Designing a minibinder against a clostridial flavodoxin

A phenylalanine in a loop near the end of the chain was the most distinctive residue of this site on flavodoxin, a small electron-transfer protein, here from Clostridia. The site also held a histidine, a methionine, tyrosines and several lysines, mostly in loops. All structures and binding outcomes described here came from computer prediction, and none was measured.

Target sequence: MQTLILYATKSGATEECANILAKKLDNCPIYNLKQSTPDISGYDTIIIGAGVHMGKIYKPVFNYIRQNLNLLLTKTVKIYLCNAYPDTFQKTIDKNIPVELISHSSCIKSFGGKPAFTNPPQETWLNKKNLEDFIETLNK

Starting binder, 67 residues: EEFSEADLVFAGIDLREATNRELVEEIEMAQDPEWHDPDDPEIQRFIRVAKRQLRRQLRSGGRDPRR

Co-folded model of the target and the binder:
Amino acid sequence: MQTLILYATKSGATEECANILAKKLDNCPIYNLKQSTPDISGYDTIIIGAGVHMGKIYKPVFNYIRQNLNLLLTKTVKIYLCNAYPDTFQKTIDKNIPVELISHSSCIKSFGGKPAFTNPPQETWLNKKNLEDFIETLNK
Amino acid sequence: EEFSEADLVFAGIDLREATNRELVEEIEMAQDPEWHDPDDPEIQRFIRVAKRQLRRQLRSGGRDPRR
């Protein structure tokens, strides 16, 4: 099984999470959608990661999903958000991800994030439990 | 539209806790088309509230924090 991580970020939390995932998955490939749009045809599982600001996911990820929806629906898809405000997570998903992809995705999790006007270390903002549960879905 | 003090809190973000620099940065993020559509009324309302708060802080003699 071939897994690919696609993400985009303005800050750093989403990229930090992509790097953690890649290491846990024996260094699976990562692409920053702001820099490139890889050919995903050789991959069975697509992980999509996005940062969140005021209920919106970062536009390069938002646009990629809409432009590639039909192709993504042919893949196993898992999604993570770096969302600092847990009470807003489901609303953010509903607002930003097409309902077809929500239903299709086998795992959608928040990995946590940095609250506004703060700079906590990773051990403070990262939701390790959700990240570990997310990885377990990849092991079947 | 008139804004109350409660309007200064957005999804856990309390604009009253921001320095002048942090308010400018949040306004810039809200205006960034890679985050938000310029036509989004919720974001446009946030921008108006944040700019109002910044003006209030500047009028009170506030400067970028030095400490």

In the starting design, the binder's I13, A18, E22 and E26 gathered around that phenylalanine, target F117. Binder F10, I43 and F46 lay against target M54, while binder E26 and H36 hydrogen-bonded to target H53. The loop between the binder's helices set W35 against target K10, H53, I57 and Y58. Acidic binder residues paired with target lysines K10, K34, K56, K59 and K95. Each variant was made from the working design, the best so far, and compared with it. All swaps were in the binder.

The first variant, P33W, had lower predicted affinity. The loop proline had only grazed target K59. The tryptophan hydrogen-bonded to K59 through its backbone, which did not call for a large ring, and neighbouring binder E34 lost its salt bridge to target K10. Proline restricts the backbone, so removing it may have loosened the loop.

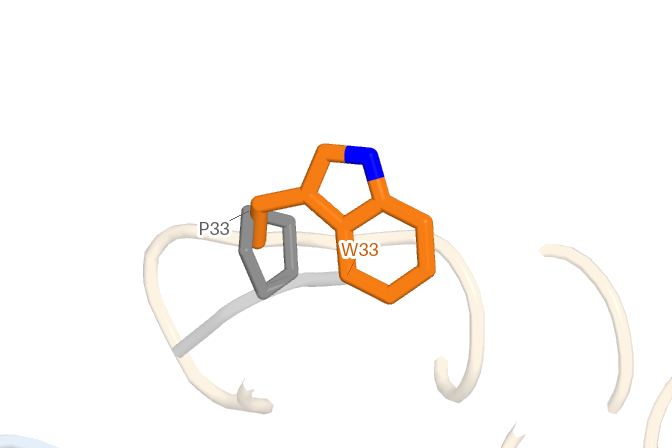
The P33W swap, with the old side chain in gray and the new one in orange; target residues are blue in the close-ups, though none lay near enough to be drawn here. Throughout, dashed lines are the polar contacts of just the one model drawn; the text follows the consensus of the predictions, so the two can differ.

With A18S and E22D together, the binder was predicted to bind more weakly. Loop residue A18 and first-helix residue E22 had both rested on target F117, and neither replacement kept a steady hold on the target. Binder I13 and E26 also left that ring, although E25 and M29 reached it. A more polar serine and a shorter aspartate plausibly made a poorer cover for an aromatic side chain.

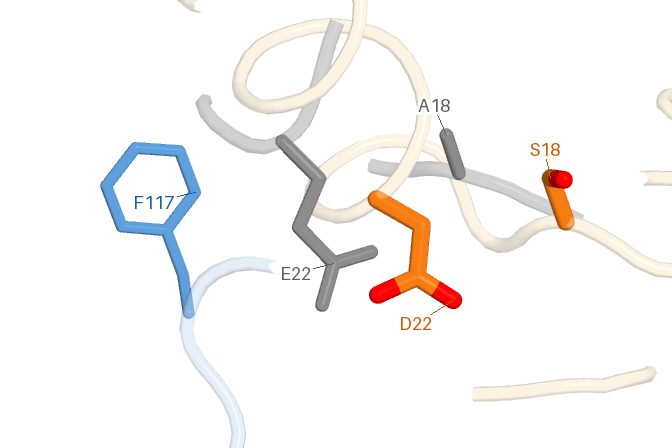
A18S and E22D beside target F117.

Combining E22W with E26K made predicted affinity much lower. Both glutamates, a helical turn apart, had touched target F117, and E26 had hydrogen-bonded to target H53. The variant could not be placed reliably on the target, so its contacts were unknown. Added bulk, or positive charge near a lysine-rich surface, could have been responsible.

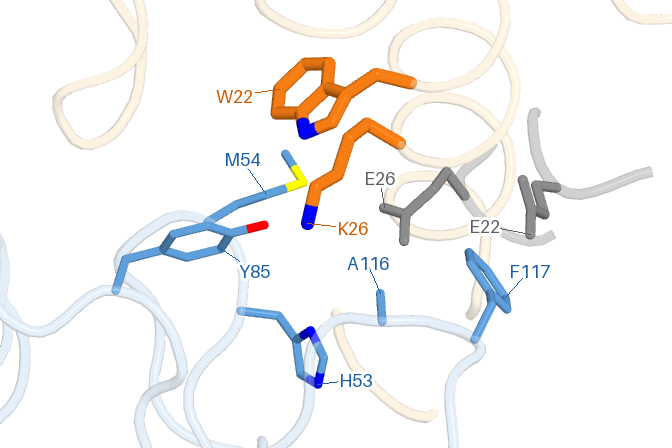
E22W and E26K with target H53, M54, Y85, A116 and F117.

E26D with M29Q was predicted to bind more weakly. Both original residues had met target H53 from the first helix, E26 by a hydrogen bond and M29 by nonpolar contact. Again the model gave no dependable arrangement. Aspartate may have been too short to reach the histidine, but its effect could not be separated from that of the glutamine.

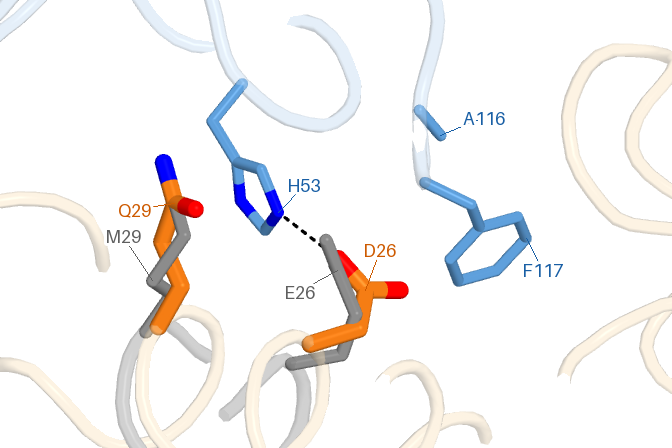
E26D and M29Q near target H53, A116 and F117.

Predicted affinity was lower for E34M with F46D. In the loop, methionine kept the backbone hydrogen bond to target K59 and lay against target Y58 and P60, but gave up the glutamate's salt bridges to K10 and K34 and its hydrogen bond to Y58. In the second helix, aspartate still touched target M54, putting a charge against a greasy side chain. Either change could have been costly, and binder I13 and A18 also slipped off target F117.

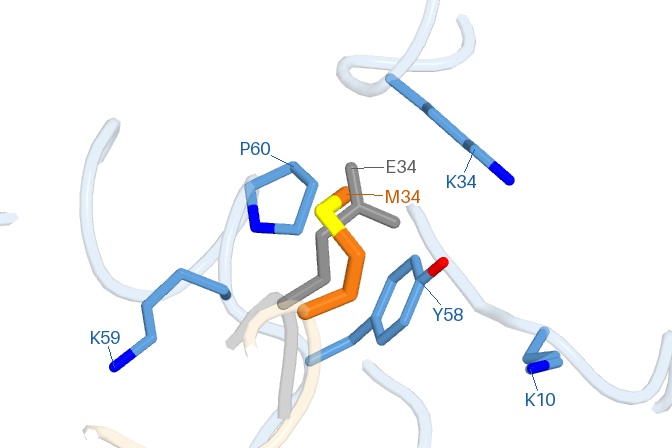
E34M among target K10, K34, Y58, K59 and P60.

The single swap A30K gave a much lower predicted affinity. This first-helix alanine had only brushed target H53, and with lysine there, no trustworthy complex emerged. A long, charged side chain probably could not fit so close to the target. A residue with little contact can still matter by being small. The starting sequence remained the working design.

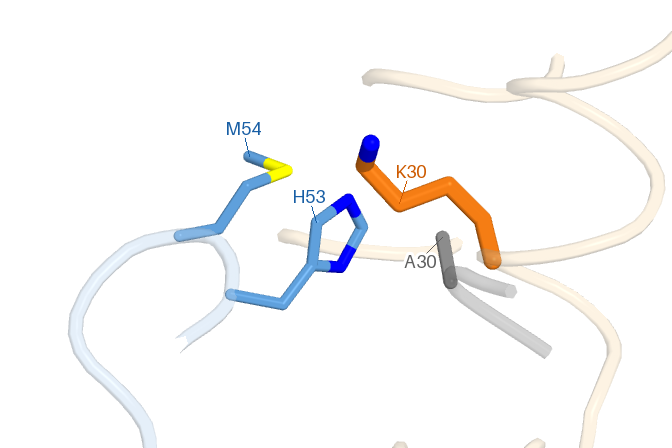
A30K next to target H53 and M54.

The variant carrying A11G and M29T was predicted to bind more tightly, and it became the working design. Loop residue 11 had skimmed target Y85 and T88, and as glycine it skimmed only Y85. Threonine kept the methionine's contact with target H53, and binder E26 now lay against that ring as well, though binder E42 lost its salt bridge to target K95. Smaller residues may have let the binder settle closer to H53, but the contacts did not clearly explain the gain.

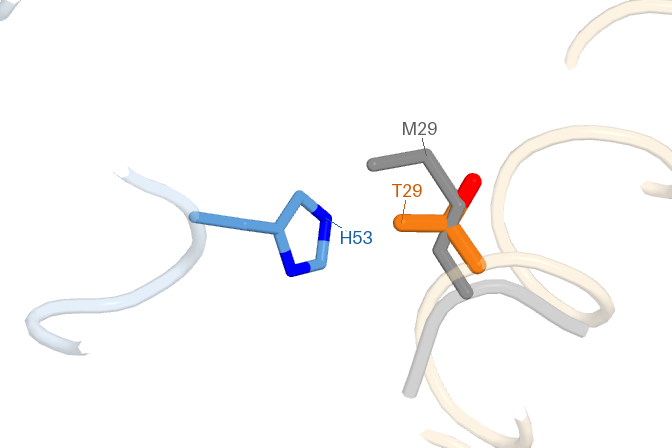
M29T beside target H53.

Adding E22Q and F46H made predicted affinity much higher, and both were carried forward. Glutamine stayed against target F117 and added a hydrogen bond to its backbone. Unlike a charged glutamate, an amide can donate such a bond, and it is about the same length. Histidine kept a ring against target M54, and the salt bridge from binder E42 to target K95 returned. The new hydrogen bond was an appealing explanation, but neither swap was tested alone.

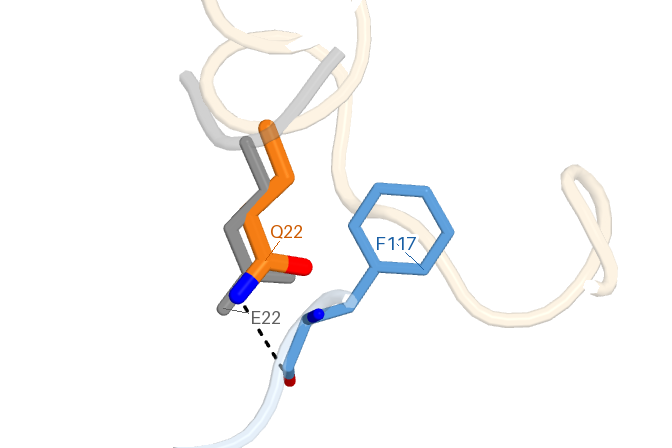
E22Q beside target F117.

W35Y was predicted to bind much more weakly. The loop tryptophan had lain against target G51, V52, H53, I57 and Y58, whereas tyrosine touched only K10 and Y58. As this swap stood alone, it showed that another aromatic residue was not necessarily an adequate substitute. The broad double ring probably covered a surface that tyrosine could not.

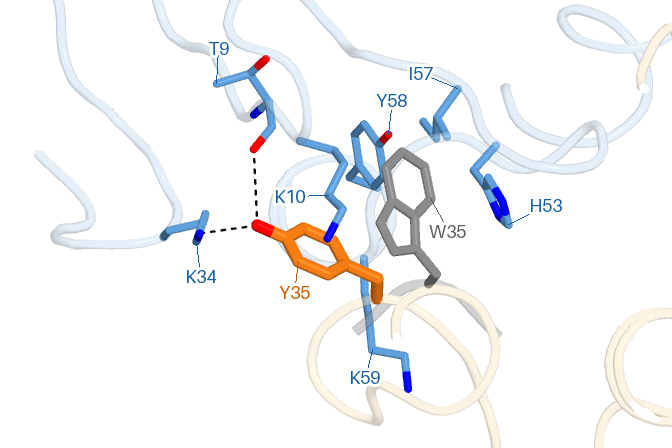
W35Y among target T9, K10, K34, H53, I57, Y58 and K59.

For G12L with E34W, predicted affinity fell a long way. Leucine made fuller contact with target Y85 than the loop glycine had, but binder I13 lost Y85 and M54, and binder L15 lost target F117. Tryptophan lay against target K34, Y58 and P60 and kept the backbone bond to K59, at the price of the glutamate's salt bridge to K34 and hydrogen bond to Y58. The larger side chains seemed to displace better interactions than they supplied.

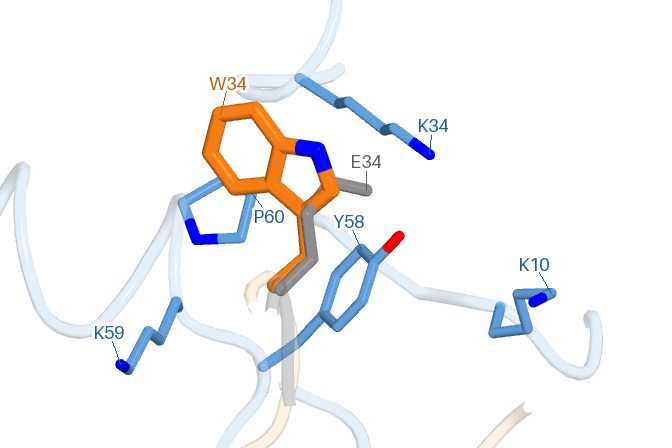
E34W with target K10, K34, Y58, K59 and P60.

The paired loop swaps W35L and H36W lowered predicted affinity. Leucine left the tryptophan's patch around target G51 to H53 for K10, K34 and Y58, and its backbone bonded to K59. The new tryptophan at 36 spread over target H53, M54, K56, I57 and Y58 but lacked the histidine's hydrogen bond to H53. Binder D32 also lost its salt bridge to target K10. A large ring one position along apparently did not make up for these losses.

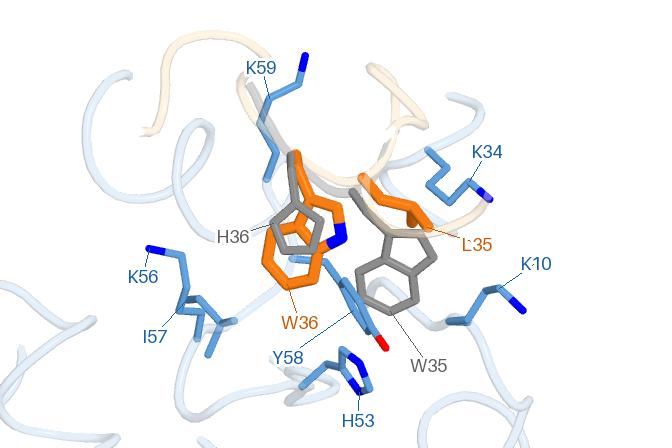
W35L and H36W, with the old binder laid onto the new pose, among target K10, K34, H53, K56, I57, Y58 and K59.

A variant with L15M and E42R was predicted to bind more weakly. Methionine touched target F117 as the loop leucine had. In the second helix, arginine reached target M54 and hydrogen-bonded to its backbone, but replaced the salt bridge to target K95 with a like charge close by. Binder D40 also lost its pairing with target K56, and binder I13 left M54 and Y85. Repulsion was a plausible cause, though the charge reversal was not isolated.

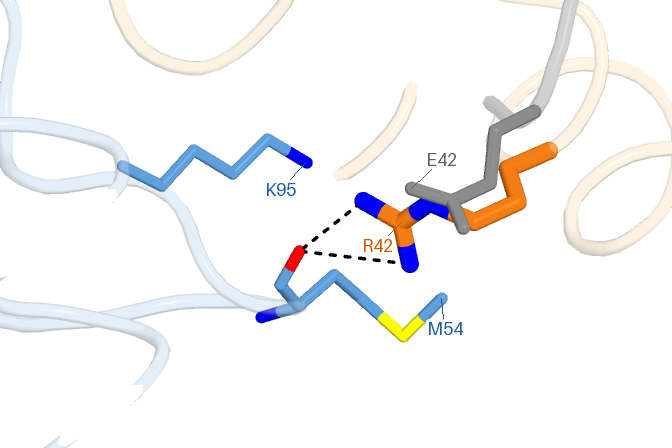
E42R near target M54 and K95.

With A18M alone, predicted affinity was much lower. The alanine had sat against target F117, but methionine merely grazed A116. Binder I13 and L15 lost F117 too, while E25 picked it up. The longer side chain probably pushed this loop away. Together with the serine variant, this suggested that position 18 suited something both small and nonpolar.

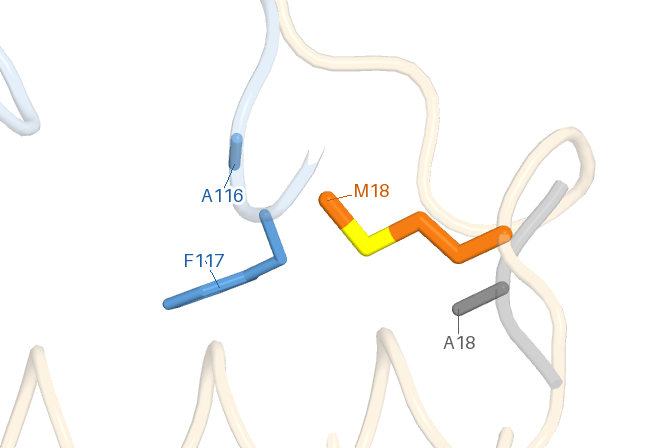
A18M beside target A116 and F117.

H36F was predicted to bind more tightly and joined the working design. Histidine had hydrogen-bonded to target H53 and touched H53 and K56. Phenylalanine gave up the bond but extended its contact to target M54 and Y58. Binder I13 gained H53 and binder A30 gained M54, while binder L15, T29 and D32 lost contacts with target F117, H53 and K10, respectively. Covering this patch with a nonpolar ring appeared to be worth more than the hydrogen bond.

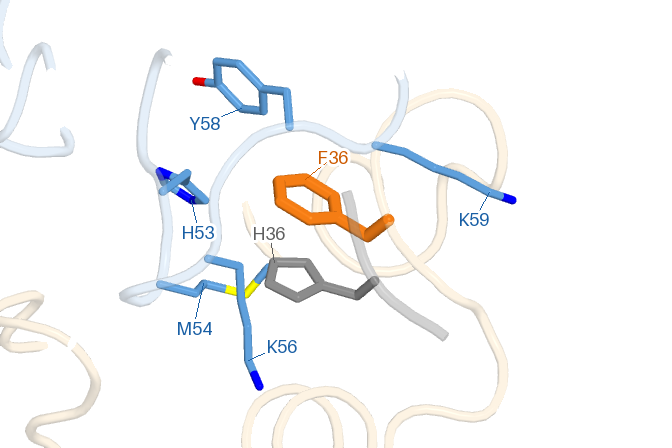
H36F among target H53, M54, K56, Y58 and K59.

Predicted affinity dropped when E34Y was combined with E42D. Tyrosine lay against target K34 and P60 but could not form the glutamate's salt bridge to K34. Aspartate kept the salt bridges to target K56 and K95. The lost charge at binder position 34 was therefore the likelier cause, in keeping with the methionine and tryptophan variants, although each of these included a second swap.

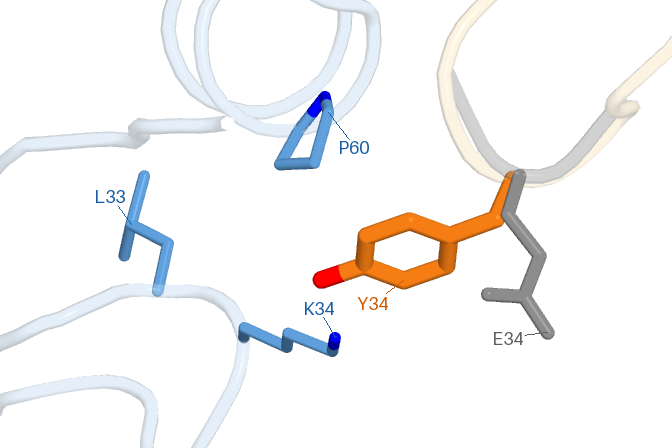
E34Y near target L33, K34 and P60.

The variant F36M was predicted to bind much more weakly. Methionine kept contact with target K56 and Y58 but lost H53 and M54, and new contacts from binder T29 and E42 did not compensate. Being nonpolar was evidently not enough here. A flat, rigid ring probably spanned the patch better than a flexible chain.

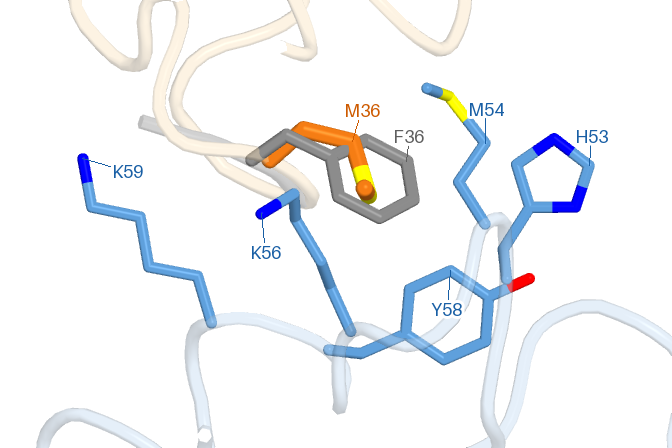
F36M among target H53, M54, K56, Y58 and K59.

The best design overall carried A11G, E22Q, M29T, H36F and F46H. Its predicted affinity was much higher than that of the starting design, and its interface was modelled with confidence.

Final binder: EEFSEADLVFGGIDLREATNRQLVEEIETAQDPEWFDPDDPEIQRHIRVAKRQLRRQLRSGGRDPRR

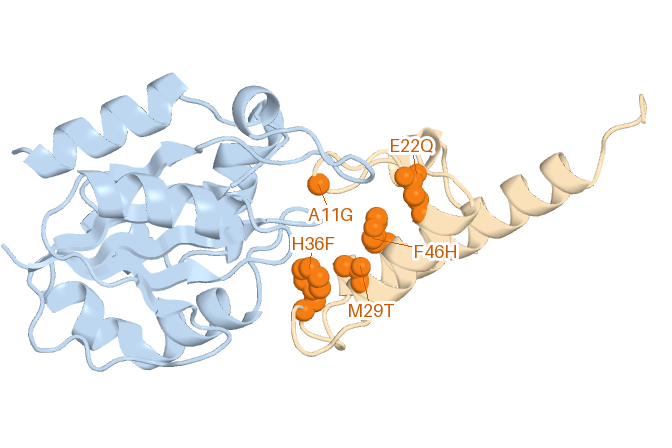
The whole final complex, with the target in pale blue, the binder in pale orange and the side chains that differ from the start as orange spheres.

For this target, the predictions favored an interface carried by the binder's central loop. They preferred tryptophan at 35, which in the final model had shifted onto target T9, K10, K34, Y58 and P60, and phenylalanine at 36, across target H53, M54, K56 and Y58. Target M54 was further covered by binder F10, I13, A30, I43 and H46. Around target F117, the favored arrangement was isoleucine at 13, alanine at 18 and glutamine at 22, whose hydrogen bond to the target backbone came with a paired swap. Glutamate at 26 bonded to target H53, and acidic residues at 34, 40 and 42 matched target K34, K56 and K95.

The single swaps argued most clearly against a long side chain at binder position 18, lysine at 30, tryptophan in place of P33, tyrosine at 35 and methionine at 36. Less directly, the paired swaps suggested avoiding bulk at 12 and 22, positive charge at 26 and 42, and loss of the acid at 34.